User: The target is profilin-1 from Caenorhabditis elegans: MSGWNAYIDTMTAAAPSIKRCAIVGAADGSVWARTEADNVFKASEEELKTFVALFNDVTQVPAKGADIEGVHYVVPRTEESLIFGKKENTGFFAVKTKSAVLIAVYEGPNEVAAQVRKAVESMQTYLNNAGY

The starting nanobody, numbered sequentially along its chain, is: QVQLQESGGGLVQPGGSLRLSCAASGFTFSTYDMYWVRQAPEKGLEWVSTISYSGSNTYYKDSVKGRFTVSRDNAKNTLYLQMNSLKPEDAAQYYCAKDYDILTGYPEEFDYRGQGTQVTVSS

This is the structural model for those sequences.
Amino acid sequence: MSGWNAYIDTMTAAAPSIKRCAIVGAADGSVWARTEADNVFKASEEELKTFVALFNDVTQVPAKGADIEGVHYVVPRTEESLIFGKKENTGFFAVKTKSAVLIAVYEGPNEVAAQVRKAVESMQTYLNNAGY
Amino acid sequence: QVQLQESGGGLVQPGGSLRLSCAASGFTFSTYDMYWVRQAPEKGLEWVSTISYSGSNTYYKDSVKGRFTVSRDNAKNTLYLQMNSLKPEDAAQYYCAKDYDILTGYPEEFDYRGQGTQVTVSS
């Protein structure tokens, strides 16, 4: 299995403080790939469907926050294709491409968060340029 | 004034070992993920290994897995690369980096890399 799993491996190597991540379909939240084994990305199908729908209007997300893996995050900022969630020393970045949503859950200080954001945005650009 | 100083390179026989060090200053070392990259003559830069800010997560290029071990000592602001079972293809100038774009493989974020240290494997 080398398809979408290779992109998971590339993101985690680029930003090693990513604890868990996934690539899911933008339309329905279906899992295309995720971290497995001891770092299983544990979001349910129903949770992912709700989560990707946040990208239909990101301007509403800061008022209510976001849930992923059963964890509620404060969302201090969004951009047209990016949601940043924060809870204590952990957080997530989620970015939307033409066909997918990339979700990375990390732990660490603000400097690490910037490195995580760079990694997911670089993959977003790569996938968009490849037609996804 | 970010500074990175690599050391520990040298000439070894195939199958030998070297331990590289990278002394960091001018930034809060313990809050940054760190990277090892290398460059062989007439080749581009090649990612070798990545370690998270706390040291809890490590990643390796497939060709060095099981032979190389990256580590860090945040109290001493030092990054390490233990290289065992060295092969001729490992010969290169090795650099530590505070920032590296592994997704593109391009060296556009090397403003903070050090001078490097040469590893030569006689074969």

Advisor: All structures and binding outcomes here are computed predictions, not measurements.

User: What happens with leucine in place of the binder's Asp101, phenylalanine in place of Pro107 and glycine in place of Glu108?

Advisor: Predicted affinity stays equally poor. With or without these CDR3 edits, the nanobody has no reliable placement on profilin, so the starting design remains the baseline.

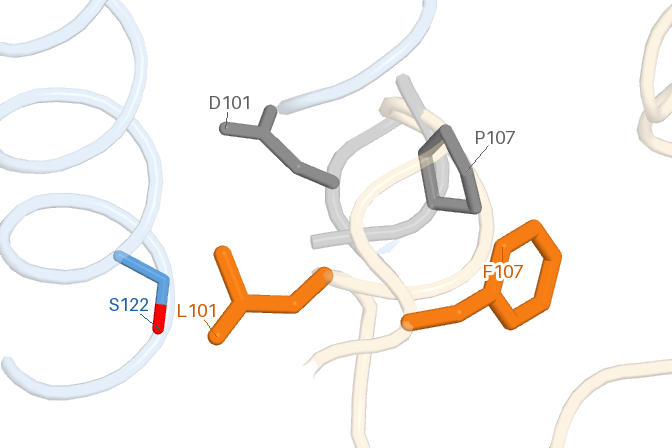
Leucine in place of Asp101 and phenylalanine in place of Pro107 are shown with target Ser122, the old binder overlaid on the new pose (old side chains gray, new orange, target blue). Only one of the repeated predictions is pictured each time, with dashes for its possible hydrogen bonds; the description keeps to bonds found in a majority of the models.

User: What about tryptophan in place of Asp99 with glycine in place of Glu108?

Advisor: Predicted affinity is much higher, and this design becomes the baseline. The binder now docks, with Trp99 against the target's helical Lys118 and Ala119. Its broad ring plausibly suits the lysine's hydrocarbon stem and the alanine's methyl group. Gly108 makes no lasting contact but might help the loop bend, so the credit cannot be divided.

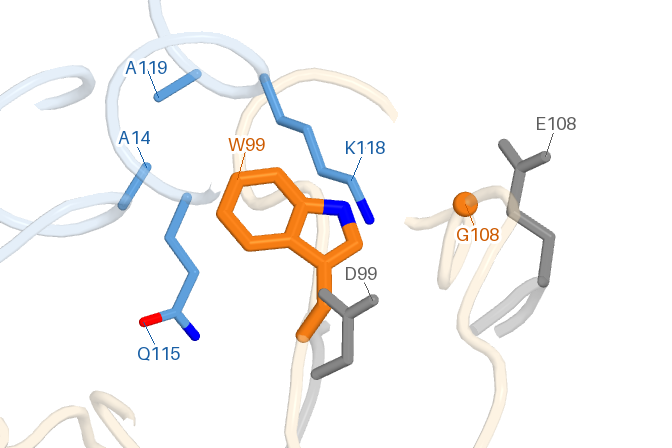
Tryptophan in place of Asp99 and glycine in place of Glu108 appear with target Ala14, Gln115, Lys118 and Ala119.

User: And isoleucine in place of Thr31, in CDR1?

Advisor: This edit alone makes predicted affinity far lower. Thr31 rests against target Pro109 and Glu111, whereas the edited binder has no dependable pose. A larger, wholly nonpolar side chain may fit badly beside the charged glutamate.

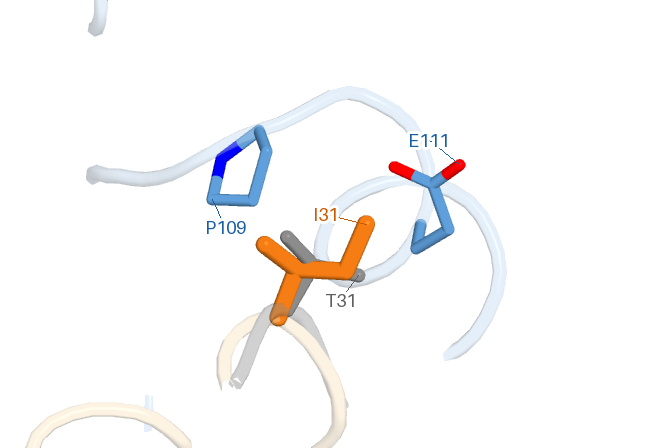
Isoleucine in place of Thr31 appears with target Pro109 and Glu111.

User: How about aspartate in place of Trp99, arginine in place of Thr104 and phenylalanine in place of Pro107?

Advisor: Predicted affinity falls far below the baseline's, and the docking becomes uncertain. In the baseline, Trp99 covers target Lys118 and Ala119, Thr104 grazes target Ser122, and Pro107 has no stable contact. Losing the tryptophan ring or adding a long, charged arginine could be responsible.

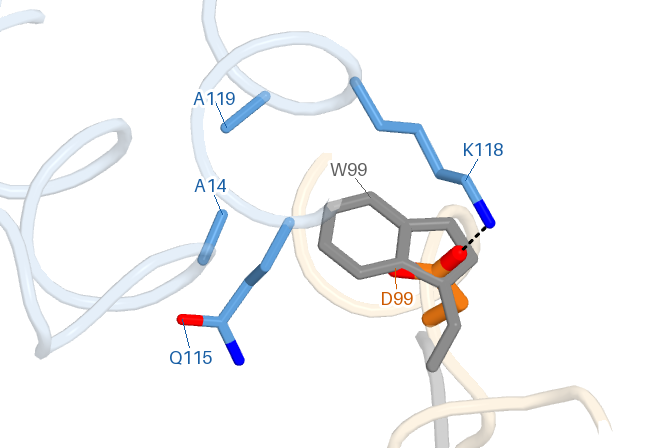
Aspartate in place of Trp99 is shown with target Ala14, Gln115, Lys118 and Ala119.

User: What of lysine in place of Thr58, aspartate in place of Trp99 and phenylalanine in place of Pro107?

Advisor: Predicted affinity is about the same, so the baseline stays. Asp99 only brushes target Lys118, binder Glu109 loses its packing and salt bridge with that lysine, and binder Ile102 leaves target Thr10. Neither position 58, in CDR2, nor 107 holds a contact before or after. The contacts don't explain why these losses are tolerated, but docking is evidently possible without Trp99.

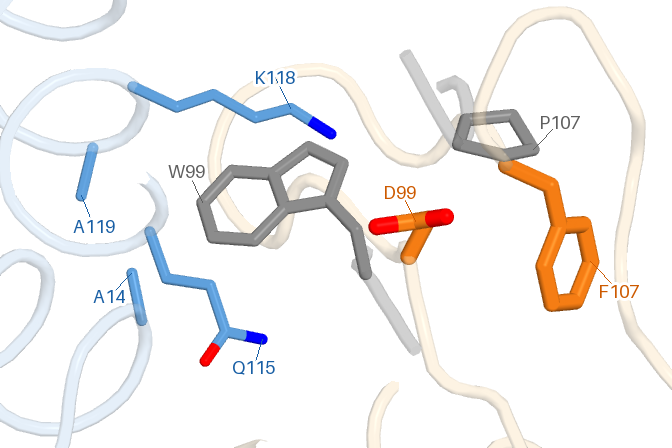
Aspartate in place of Trp99 and phenylalanine in place of Pro107 appear with target Ala14, Gln115, Lys118 and Ala119.

User: And aspartate in place of Trp99 with tyrosine in place of Pro107?

Advisor: This design has much lower predicted affinity and no trustworthy pose. Pro107 has no steady contact to lose, so removing tryptophan from target Lys118 and Ala119 may matter. The previous design tolerates that removal, however, so the accompanying edits probably count too.

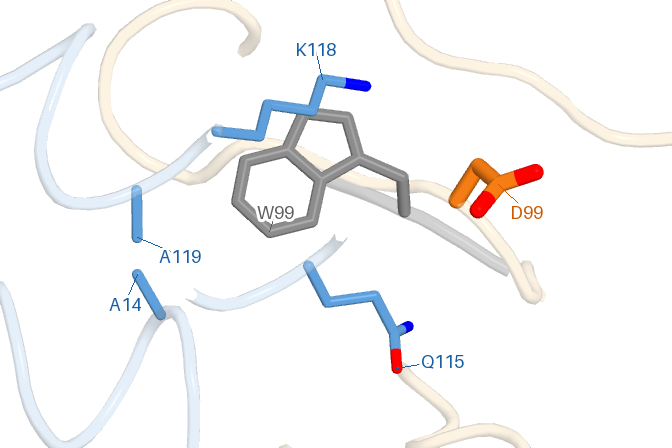
Aspartate in place of Trp99 is drawn with target Ala14, Gln115, Lys118 and Ala119.

User: What comes of alanine in place of Trp99, serine in place of Tyr106 and phenylalanine in place of Pro107?

Advisor: Again predicted affinity is far lower, and the binder's placement is unclear. Of the replaced residues, only Trp99 consistently touches profilin. Alanine probably cannot cover the same surface, though its effect isn't isolated.

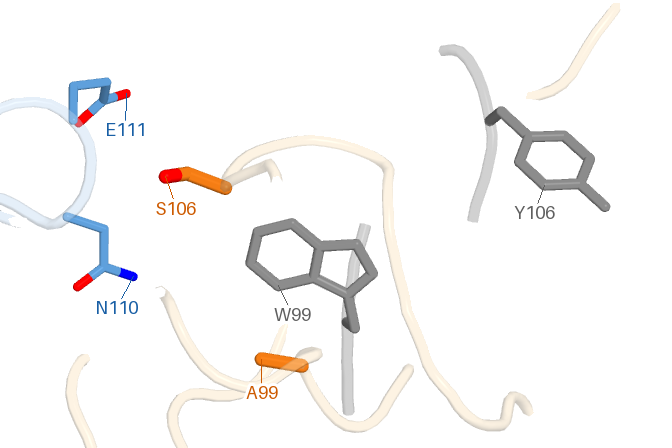
Alanine in place of Trp99 and serine in place of Tyr106 appear with target Asn110 and Glu111, the old binder overlaid on the new pose.

User: And phenylalanine in place of Pro107 by itself?

Advisor: Predicted affinity is much higher, making this the baseline, with Trp99 and Gly108 retained. Neither residue at 107 steadily touches profilin, and binder Asp33, Tyr35 and Thr50 lose packing against target Gln115, Ala14 and Ala13, respectively. The contacts therefore don't explain the gain. Replacing rigid proline may let CDR3 take a more favorable shape, although earlier designs containing Phe107 show that it is not sufficient in every setting.

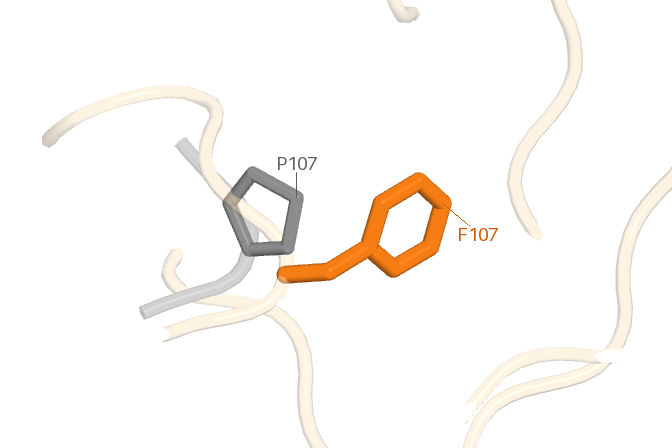
Phenylalanine in place of Pro107 is shown, with no target residue near enough to draw.

User: What about threonine in place of Ser54, with serine in place of each of Thr104, Tyr106 and Tyr112?

Advisor: Predicted affinity is higher, and all these edits enter the baseline. Position 104 gives up its light touch on target Ser122, and binder Leu103 also stops packing there. The other edited positions, in CDR2 and CDR3, have no persistent contacts either way. Nothing in these contacts accounts for the improvement, and no single edit can claim it.

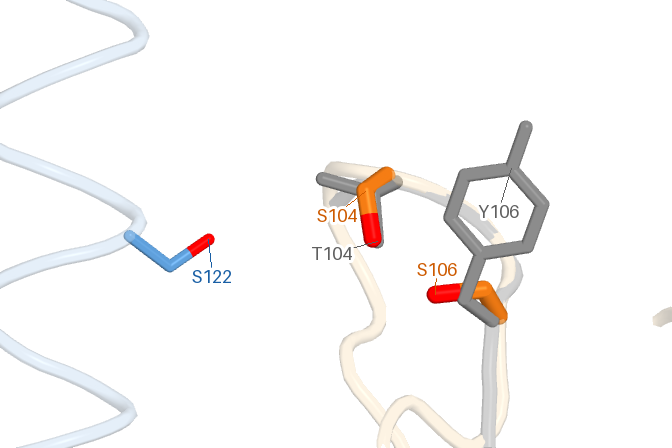
Serines in place of Thr104 and Tyr106 appear with target Ser122.

User: And arginine in place of Lys65 with threonine in place of Ser104?

Advisor: Predicted affinity hardly moves, and the baseline stands. Framework position 65 stays positively charged and out of the interface. Thr104, with its extra methyl group, skims target Ser122, and binder Leu103 packs there again without apparent benefit.

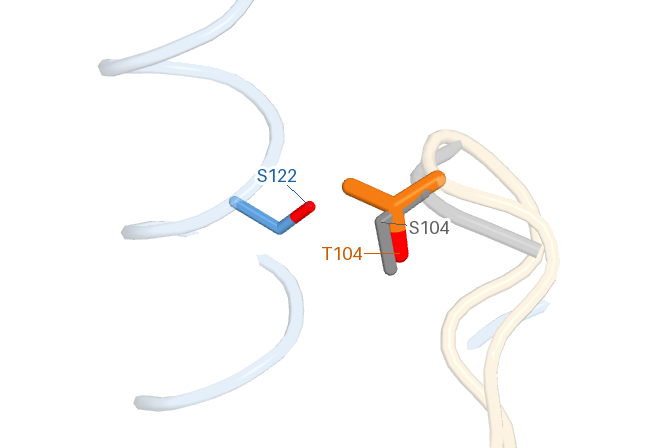
Threonine in place of Ser104 appears with target Ser122.

User: How do aspartate in place of Ser56, leucine in place of Ile102 and threonine in place of Ser104 fare?

Advisor: They leave predicted affinity about level and are not kept. Leu102 lies against target Ala13 and Ala14 as isoleucine does, suggesting that either hydrophobic shape suits this patch. CDR2 position 56 remains without a stable contact. Binder Tyr35, Thr50 and Leu103 regain packing on target Ala14, Ala13 and Ser122, respectively, and Thr104 brushes that serine.

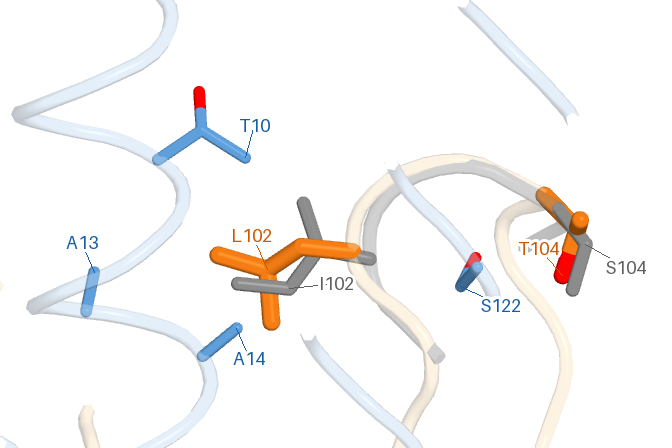
Leucine in place of Ile102 and threonine in place of Ser104 appear with target Thr10, Ala13, Ala14 and Ser122.

User: What about serine in place of Thr28 with threonine in place of Ser104?

Advisor: With predicted affinity essentially unchanged, the baseline holds. Neither small polar residue at CDR1 position 28 engages profilin steadily. Binder Thr104 again grazes target Ser122 while Leu103 packs against it, so that packing seems to add little.

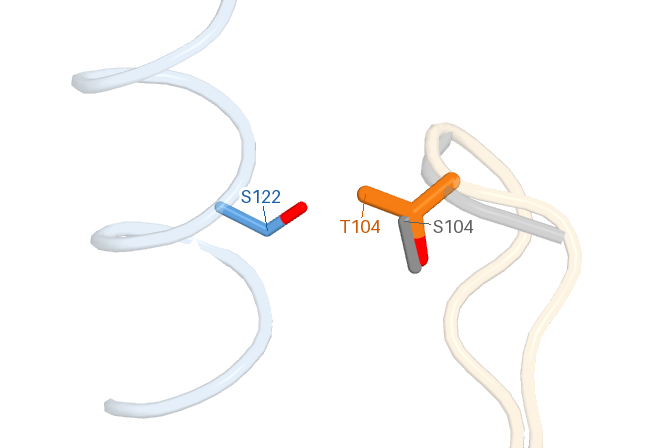
Threonine in place of Ser104 is drawn with target Ser122.

User: And serine in place of Trp99 with tyrosine in place of Leu103?

Advisor: Predicted affinity is much lower. Baseline Trp99 lies against target Gln115, Lys118 and Ala119, and serine keeps none of that. Tyr103 retains leucine's contacts with target Thr10, Met123 and Tyr126 and adds Ser122, while binder Thr50 and Tyr53 gain packing on target Ala13 and Ser17, respectively. Losing tryptophan is a plausible cause, but the bulkier, more polar tyrosine may contribute.

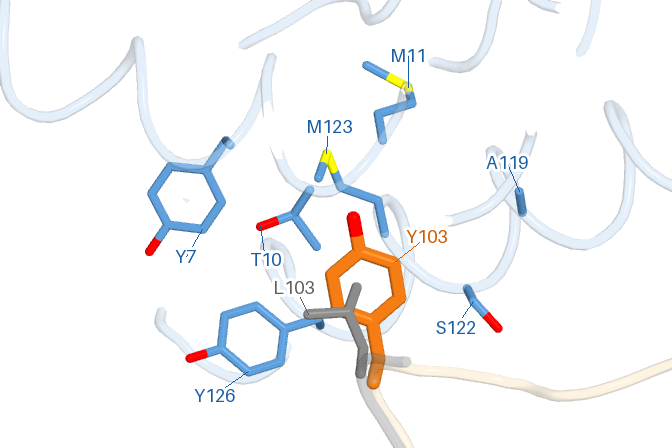
Tyrosine in place of Leu103 appears with target residues including Thr10, Ser122, Met123 and Tyr126.

User: What happens with leucine in place of Tyr100 and threonine in place of Ser104?

Advisor: The result is far lower predicted affinity. Neither position holds a target contact before or after. Elsewhere, binder Asp33 loses its hydrogen bond to the backbone of target Ser17, and Trp99 leaves target Ala119, although binder Asp33, Tyr35 and Thr50 regain packing on target Gln115, Ala14 and Ala13. Since other designs tolerate Thr104, losing Tyr100 is the likelier cause, perhaps because its ring supports CDR3.

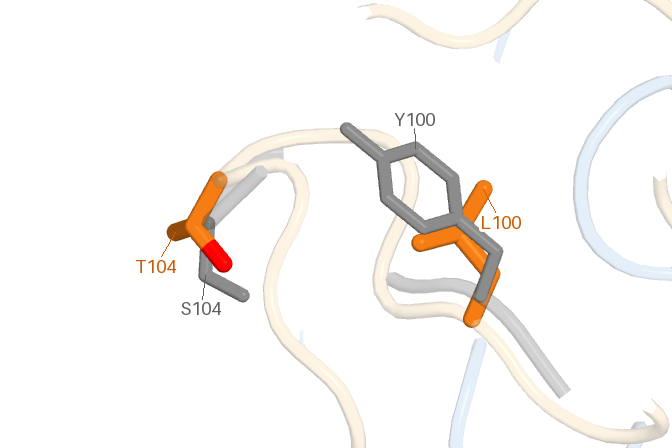
Leucine in place of Tyr100 and threonine in place of Ser104 are shown, with no target residue near enough to draw.

User: Which design is best overall?

Advisor: The baseline carrying Thr54, Trp99, Ser104, Ser106, Phe107, Gly108 and Ser112 is best, with a confidently modelled interface and much higher predicted affinity than the start: QVQLQESGGGLVQPGGSLRLSCAASGFTFSTYDMYWVRQAPEKGLEWVSTISYTGSNTYYKDSVKGRFTVSRDNAKNTLYLQMNSLKPEDAAQYYCAKWYDILSGSFGEFDSRGQGTQVTVSS

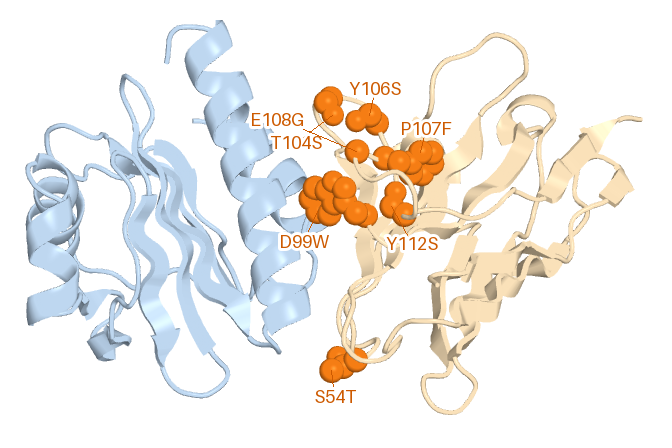
The whole complex shows profilin in pale blue and the binder in pale orange, with side chains that differ from the start as orange spheres.

User: What does this target want from a binder?

Advisor: The predictions favor hydrophobic CDR3 side chains against profilin's helices: tryptophan at 99 on target Gln115, Lys118 and Ala119, isoleucine or leucine at 102 on target Ala13 and Ala14, and leucine at 103 on target Thr10, Met123 and Tyr126. Alongside them, binder Glu109 forms a salt bridge with target Lys118, and binder Asp101 hydrogen-bonds to target Ser122.

In the other loops, the favored design keeps small, polar Thr31 beside target Pro109 and Glu111, and Asp33 hydrogen-bonded to target Ser17 and Gln115. Binder Thr50, Ser52, Asn57 and Tyr59 surround target Pro16, while binder Tyr32, Trp47 and Tyr53 add aromatic packing. Phe107 and probably Tyr100 help without steady contact.

The predictions argue against isoleucine at 31 and, less certainly, leucine at 100 or small residues at 99, which fare much worse in most combinations. Extra packing on target Ser122 brings no predicted gain.